# Mutating a nanobody against a Uma2 family endonuclease

The target is a Uma2 family endonuclease, possibly a single domain of it, from an unclassified Microcoleus.

Target sequence: MPYSANLKFRCVRPDSTVDFDRDVKVPNYARSGIQEVWLWDLEENCLEVYRQPTINGYTSIQKFERGQQISPLAFPDFVVSIDLILG

The site combines an N-terminal loop and strand, including target Tyr3, Phe9 and Arg10, with a C-terminal stretch bearing the hydrophobic residues Phe75, Phe78, Val80 and Leu84.

Starting nanobody sequence: QVQLQESGGGLVQPGGSLRLSCSASGSDFILPIMGWYRQALGKQRELVANIGRGGVTEYIDSVKGRFTISRDNAKNMVYLQMNSLKPEDTAVYFCNALALSRRFGDLGGVYWGQGTQVTVSS

None of the structures or effects described here has been tested experimentally; all are computed predictions. Numbering runs sequentially along each chain rather than following an antibody scheme. All mutations are in the binder, and each candidate is compared with its parent, the best design so far.

## p.Ile33Leu/p.Glu58Pro

The p.Ile33Leu/p.Glu58Pro pair is predicted to impair binding. In the parent, CDR1 Ile33 rests against target Val80 and Leu84, and CDR2 Glu58 meets the same leucine. The candidate cannot be placed reliably. Altered branching or proline's backbone constraint could be responsible.

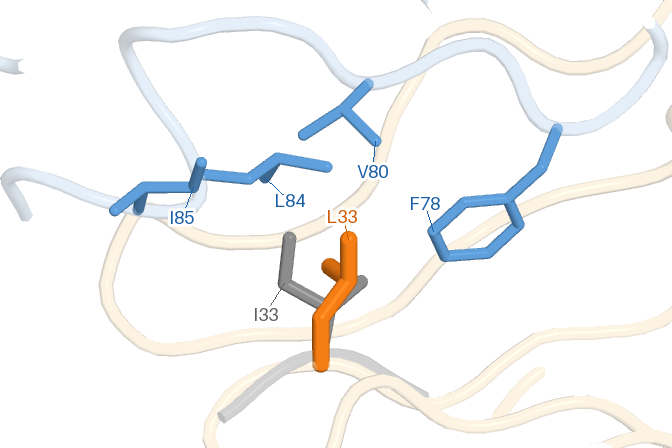
Binder p.Ile33Leu, with the old side chain gray, the new one orange, and target Phe78, Val80, Leu84 and Ile85 blue. Dashes in these pictures mark polar contacts in a single prediction; the text follows the consensus of the predictions, so the two can differ.

## p.Ser101Thr

The predicted affinity of p.Ser101Thr, set against the parent, comes out about even. CDR3 Ser101 touches target Tyr3, whereas threonine finds no lasting partner. Binder Phe104 gains packing with target Lys25, while binder Asp106 loses its bonds to target Phe9 and Arg10. These changes may offset each other, and the parent is retained.

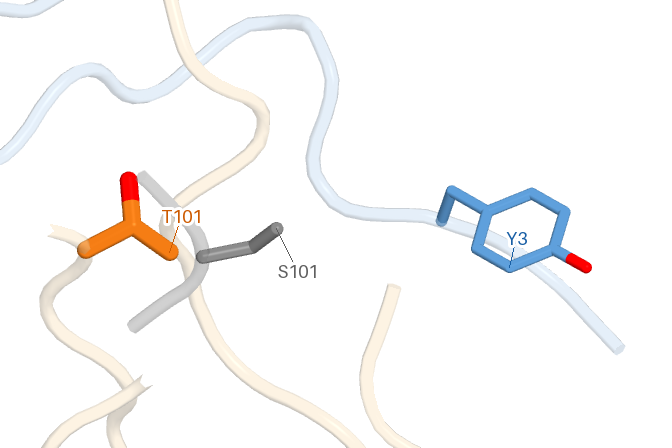
Binder p.Ser101Thr with target Tyr3.

## p.Val110Asn

For p.Val110Asn, predicted affinity is down. CDR3 Val110 lies against target Phe75 and Phe78, and the asparagine candidate has no dependable pose. A polar amide is probably a poor substitute beside these nonpolar rings.

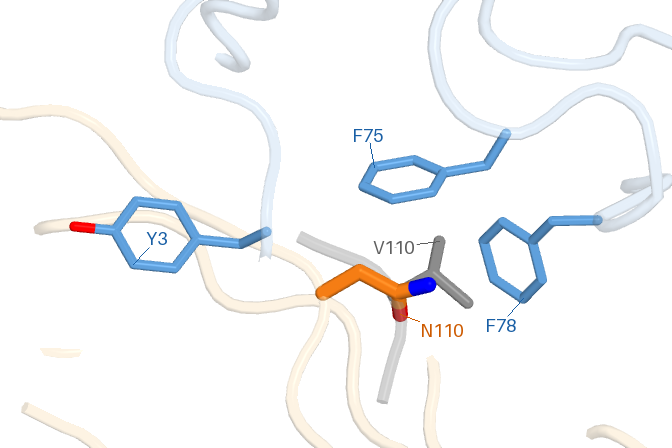
Binder p.Val110Asn with target Tyr3, Phe75 and Phe78.

## p.Gly52Glu

Binding after p.Gly52Glu is expected to be weaker. CDR2 Gly52 only grazes target Leu84, and the candidate's placement is uncertain. Glutamate may bring unwelcome bulk and charge to a hydrophobic surface.

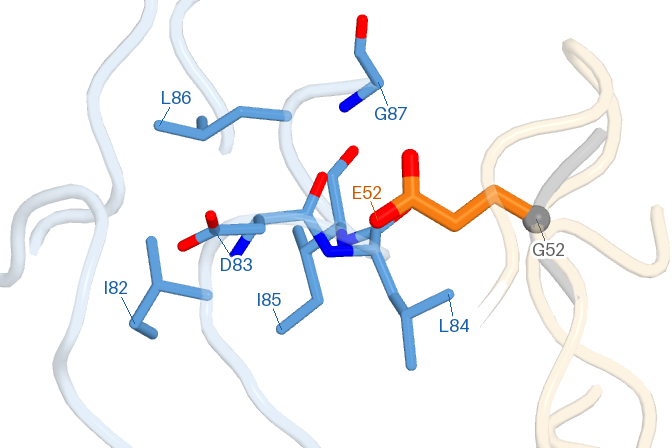
Binder p.Gly52Glu, overlaid on the parent's pose, with target Asp83, Leu84 and Ile85.

## p.Leu98Lys

The p.Leu98Lys variant shows much poorer predicted binding. CDR3 Leu98 contacts target Phe78, and no convincing complex emerges with lysine. The likely cost is stripping water from a charged group to set it among nonpolar residues. The starting design remains the parent.

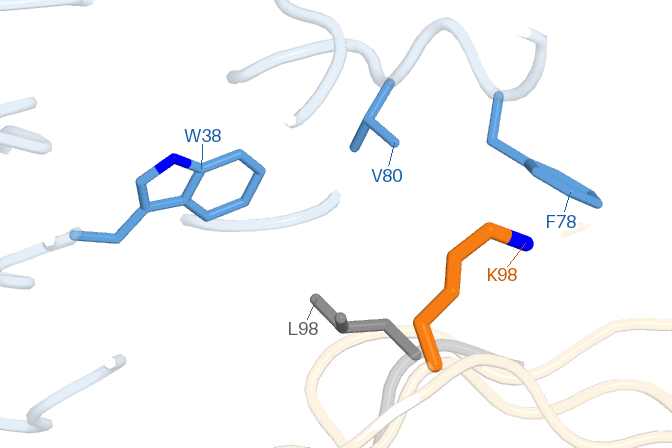
Binder p.Leu98Lys with target Trp38, Phe78 and Val80.

## p.Val56Arg/p.Phe104Gly

Together, p.Val56Arg/p.Phe104Gly are predicted to improve binding greatly. CDR2 Val56 touches target Leu84 and Gly87. Arginine keeps the leucine contact and adds a salt bridge to target Asp83, despite the nearby positive charge of target Arg66. In CDR3, Phe104 has no stable partner, whereas the Gly104 backbone hydrogen-bonds to target Arg10.

The binder framework also joins in: Tyr37 meets target Phe78 and the Val79 backbone, and Arg45 pairs with target Asp77. Some contacts go, including that of binder Leu98 with target Phe78. Arginine's reach and glycine's flexibility may both help, but neither is tested alone. This candidate becomes the parent.

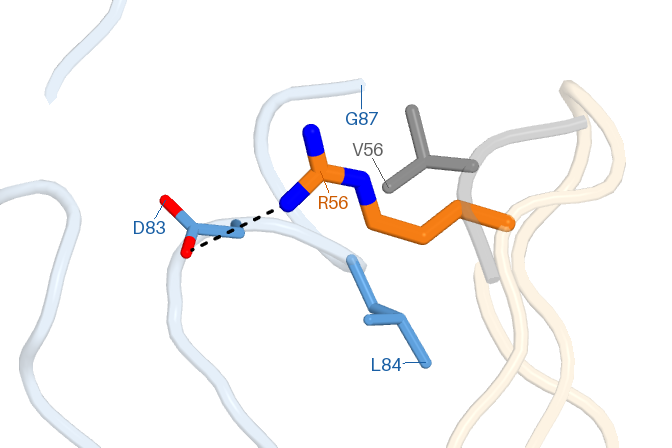
Binder p.Val56Arg with target Asp83, Leu84 and Gly87.

## p.Leu100Gln

The computed affinity of p.Leu100Gln falls far behind that of the new parent. CDR3 Leu100 spans target Phe9, Arg10, Cys11 and Trp40; glutamine retains only Phe9. The salt bridges from binder Arg56 to target Asp83 and from binder Asp106 to target Lys25 also disappear. Leucine's nonpolar branches seem to anchor the surrounding interface.

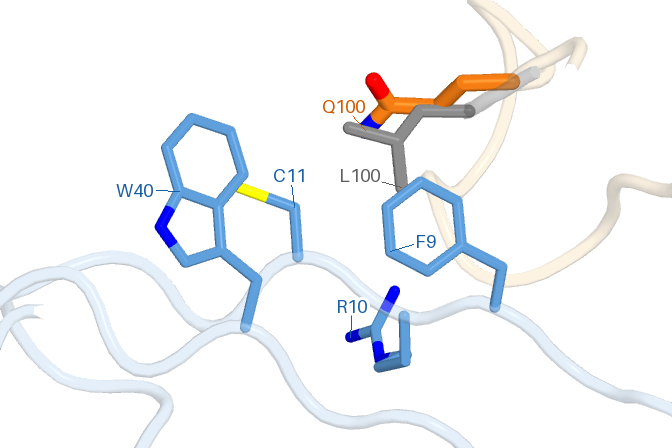
Binder p.Leu100Gln with target Phe9, Arg10, Cys11 and Trp40.

## p.Arg53Ile/p.Arg56Met/p.Gly108Phe

With p.Arg53Ile/p.Arg56Met/p.Gly108Phe, modelled affinity is sharply down. Met56 still reaches target Leu84 but cannot form arginine's salt bridge to target Asp83. Binder position 53 has no steady contact before or after, and Phe108 gives up glycine's light touch on the target strand. The pose shifts and framework contacts are lost, so the missing charge may be only part of the cause.

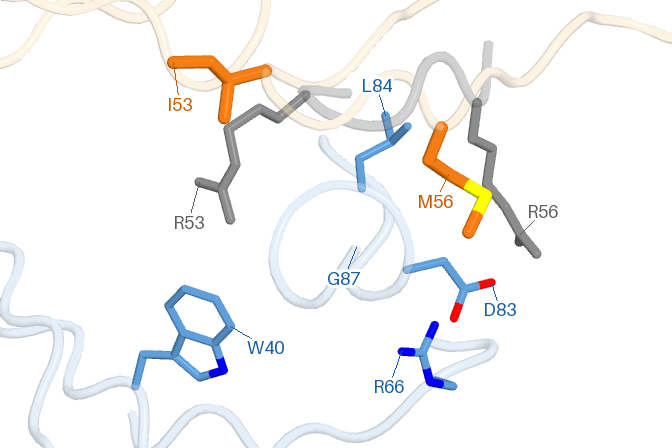
Binder p.Arg53Ile/p.Arg56Met with target Trp40, Arg66, Asp83, Leu84 and Gly87.

## p.Leu98Ala

Binding after p.Leu98Ala is predicted to be much weaker. In this parent, Leu98 sits among target Phe9, Trp38 and Ile85, of which alanine reaches only Phe9. New contacts from binder Pro32 and Gly104 do not compensate. Taken with the lysine result, this suggests that the position needs both bulk and nonpolar character.

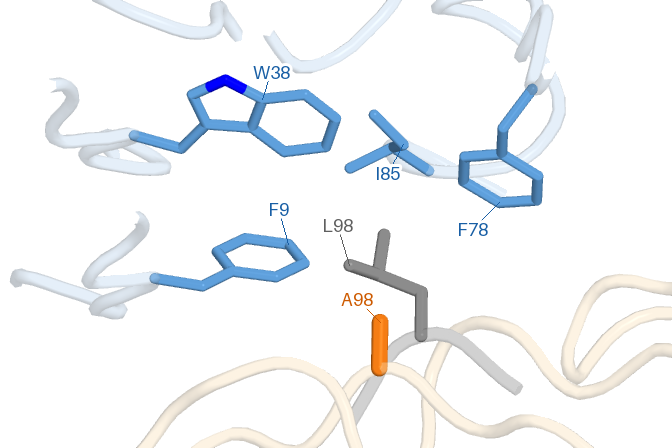
Binder p.Leu98Ala with target Phe9, Trp38, Phe78 and Ile85.

## p.Pro32Leu/p.Gly105Val/p.Val110Gly

The p.Pro32Leu/p.Gly105Val/p.Val110Gly variant shows far poorer computed binding. In the parent, Pro32 skims the target, Gly105 bonds through its backbone to target Arg10, and Val110 meets target Phe75 and Phe78. Removing the valine side chain is a plausible cause, but the mutations come together and leave no trustworthy pose to inspect.

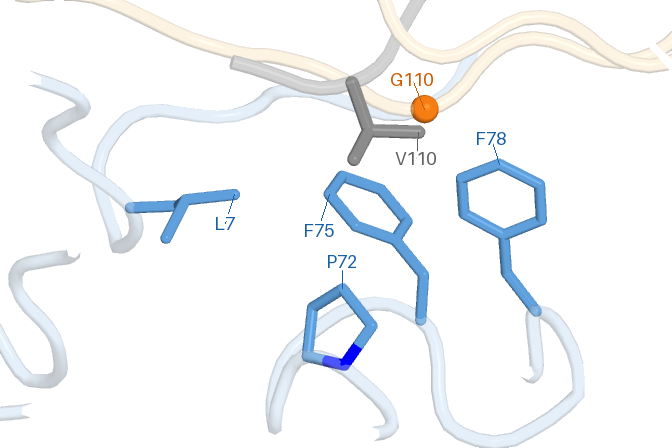
Binder p.Val110Gly with target Leu7, Pro72, Phe75 and Phe78.

## p.Gly105Asp

The p.Gly105Asp mutation is expected to improve binding. Aspartate keeps glycine's backbone hydrogen bond to target Arg10, without forming a salt bridge. Binder Pro32 now packs against target Phe9, and binder Ser101 hydrogen-bonds to that residue's backbone. Meanwhile, binder Gly104 releases target Arg10 and binder Asp106 releases target Lys25. The benefit may therefore be indirect, arising from how CDR3 settles. This candidate becomes the parent.

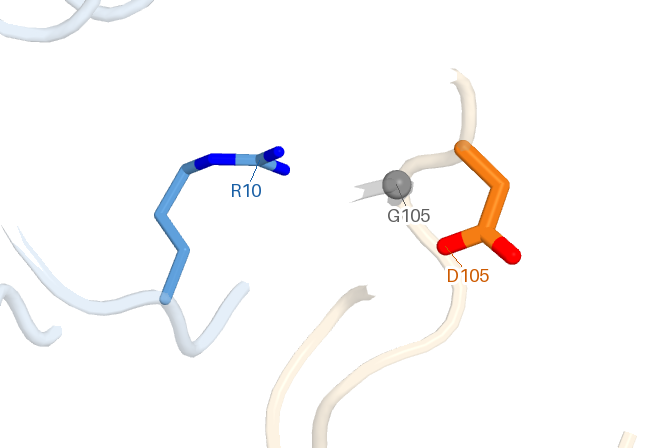
Binder p.Gly105Asp with target Arg10.

## p.Arg56Lys/p.Asn96Lys

The predicted affinity of p.Arg56Lys/p.Asn96Lys comes out far behind the parent's. Binder Arg56 lies against target Asp83 and Leu84, and binder Asn96 against target Phe78; the candidate has no reliable placement. Charge is conserved at 56, so the new charge beside the aromatic ring is a reasonable suspect, though unproven.

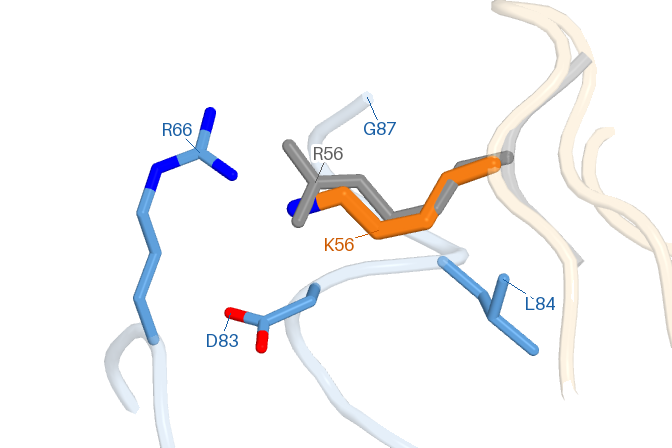
Binder p.Arg56Lys with target Arg66, Asp83, Leu84 and Gly87.

## p.Thr57Phe/p.Gly108Met

For p.Thr57Phe/p.Gly108Met, computed affinity drops steeply. Either residue at binder position 57 merely brushes target Leu84. Gly108 lies lightly along the target's N-terminal segment, while methionine packs against target Tyr3. The pose moves, separating binder Pro32 from target Phe9 and Trp40. Added bulk may be displacing the nanobody.

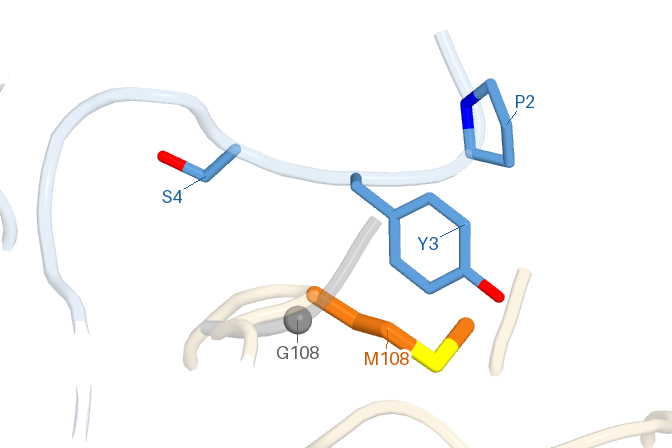
Binder p.Gly108Met, with the parent overlaid on the new pose, beside target Pro2, Tyr3 and Ser4.

## p.Ser101Glu/p.Asp106Met/p.Val110Met

Modelled binding after p.Ser101Glu/p.Asp106Met/p.Val110Met is much weaker. Glu101 loses serine's hydrogen bonds to target Phe9 and Arg10. Met106 loses aspartate's salt bridge to target Arg10 and hydrogen bond to target Tyr29. Met110, like valine, contacts target Phe75 and Phe78, which makes the disrupted polar network the likelier explanation.

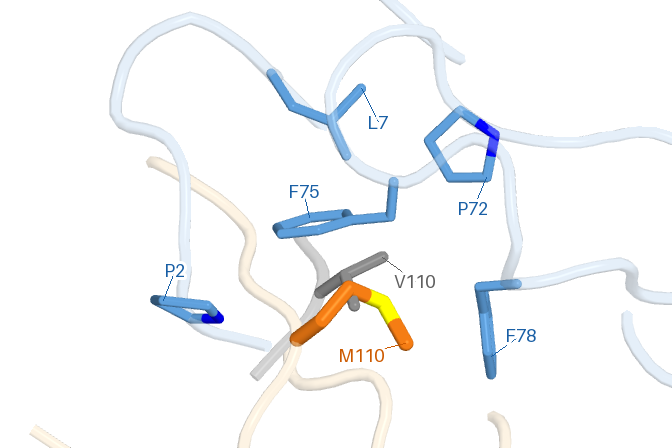
Binder p.Val110Met with target Leu7, Phe75 and Phe78.

## p.Arg56Lys/p.Arg102Lys/p.Val110Ser

The p.Arg56Lys/p.Arg102Lys/p.Val110Ser variant shows much poorer predicted binding. Lys56 scarcely reaches target Asp83 and Leu84, and Lys102 loses arginine's backbone bond to target Arg10. Ser110 exchanges packing against target Phe75 and Phe78 for a backbone bond with target Ser4. Any of these could contribute; notice that conserving charge does not necessarily conserve contacts.

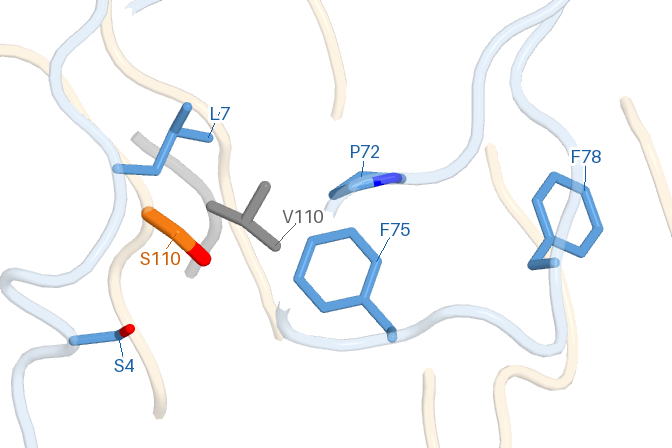
Binder p.Val110Ser with target Ser4, Leu7, Phe75 and Phe78.

## p.Asn50Ser/p.Ala99Ile/p.Gly108Arg

The p.Asn50Ser/p.Ala99Ile/p.Gly108Arg combination is predicted to impair binding severely. The shorter Ser50 loses asparagine's hydrogen bond to the backbone of target Val79. Binder Ala99 and Gly108 both graze target Phe9, yet their larger replacements find no steady partner. The pose shifts, perhaps because there is little room beside the strand.

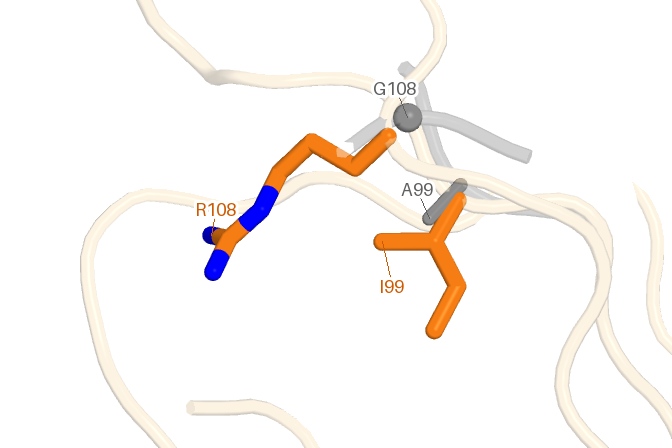
Binder p.Ala99Ile/p.Gly108Arg, with the parent overlaid on the new pose and no target residue near enough to draw.

## p.Ile33Trp/p.Asp105Trp

The modelled affinity of p.Ile33Trp/p.Asp105Trp trails the parent's by a wide margin. Binder Ile33 fits against target Val80, Leu84 and Ile85, and the Asp105 backbone bonds to target Arg10. Either tryptophan may be too large, although the candidate gives no dependable structure to confirm this.

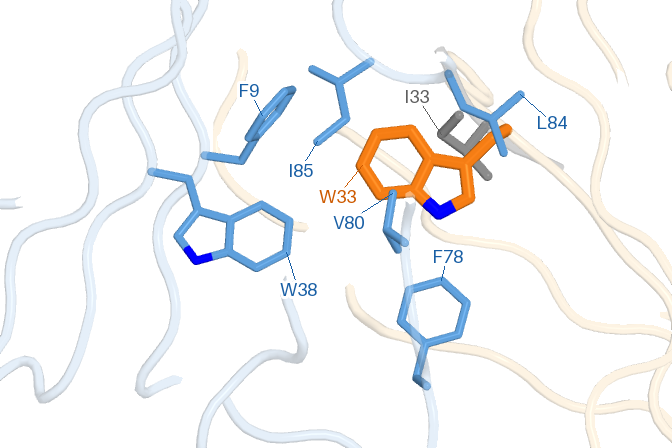
Binder p.Ile33Trp with target Phe9, Trp38, Val80, Leu84 and Ile85.

## p.Gly108Asp

With p.Gly108Asp, predicted affinity is far lower. Where glycine makes only glancing contact, aspartate packs against target Phe9 and forms a salt bridge with target Arg10. However, binder Pro32, Glu58 and Leu98 lose contacts with target Trp40, Ser81 and Ile85, respectively. An attractive local interaction appears to come at the expense of the wider fit.

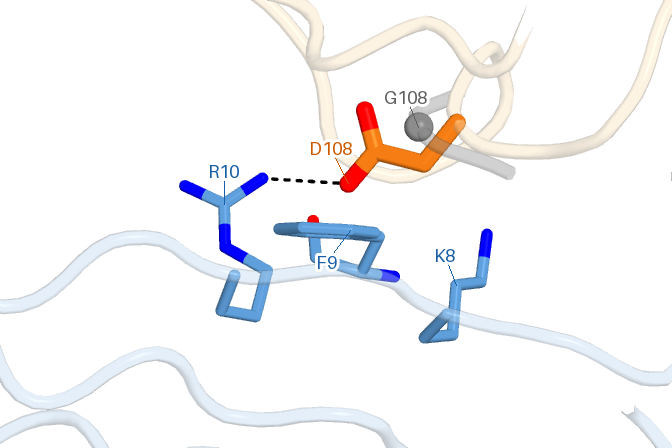
Binder p.Gly108Asp with target Lys8, Phe9 and Arg10.

## p.Ile33Val/p.Arg103Ser/p.Asp105Gly

Binding after p.Ile33Val/p.Arg103Ser/p.Asp105Gly is predicted to be stronger. Val33 keeps isoleucine's contacts with target Val80, Leu84 and Ile85. Ser103 has no steady partner but removes a positive charge that brushed target Arg10, and the restored Gly105 keeps the backbone bond to that arginine.

Binder Gly104 again bonds to target Arg10, binder Asp106 regains target Lys25, and binder Gly108 pairs backbones with target Phe9, which loses its contacts with binder Pro32 and Ser101. Less repulsion or a better-seated loop could explain the gain, but no single mutation can be credited, and Asp105 was favored over glycine earlier. All three are carried forward.

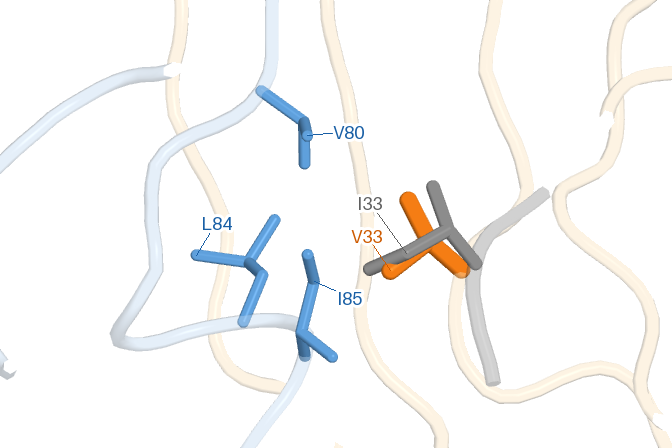
Binder p.Ile33Val with target Val80, Leu84 and Ile85.

## p.Ile33Val/p.Val56Arg/p.Arg103Ser/p.Phe104Gly

The best design overall carries these four net mutations. It is predicted to bind far better than the starting nanobody, and its interface is modelled with confidence.

Final sequence: QVQLQESGGGLVQPGGSLRLSCSASGSDFILPVMGWYRQALGKQRELVANIGRGGRTEYIDSVKGRFTISRDNAKNMVYLQMNSLKPEDTAVYFCNALALSRSGGDLGGVYWGQGTQVTVSS

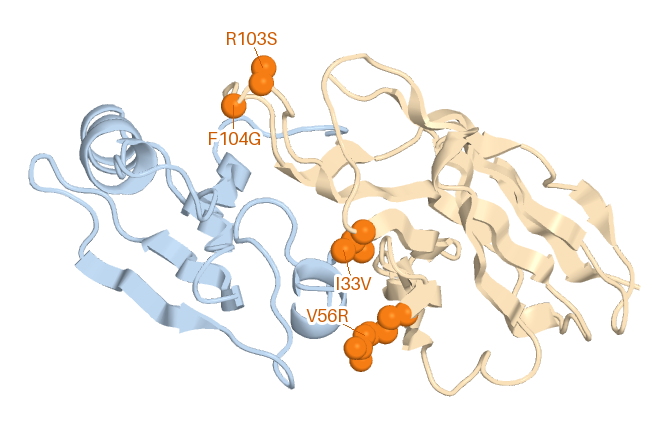
The final complex, with the target pale blue, the binder pale orange and side chains that differ from the start as orange spheres.

## What this target wants from a binder

The predictions favor medium-sized aliphatic side chains against the target's hydrophobic surface. Single mutations support this most clearly for binder Leu98 (against target Phe9, Trp38 and Ile85), Leu100 (target Phe9 and Trp40) and Val110 (target Phe75 and Phe78). Valine or isoleucine suits binder position 33.

Around this core, the favored design places complementary charges: binder Arg56 at target Asp83, binder Arg45 at target Asp77, and binder Asp106 at target Arg10 and Lys25. Framework Tyr37 and Trp112 add aromatic packing against target Phe78, while binder glycines 104, 105 and 108 offer backbone hydrogen bonds to the target strand. Position 105 also accepts aspartate.

The predictions argue against charging or shrinking binder position 98, putting polar side chains at 100 or 110, and introducing glutamate at 52. They also favor leaving Gly108 alone, since every candidate that replaces it fares far worse, even one that gains a salt bridge.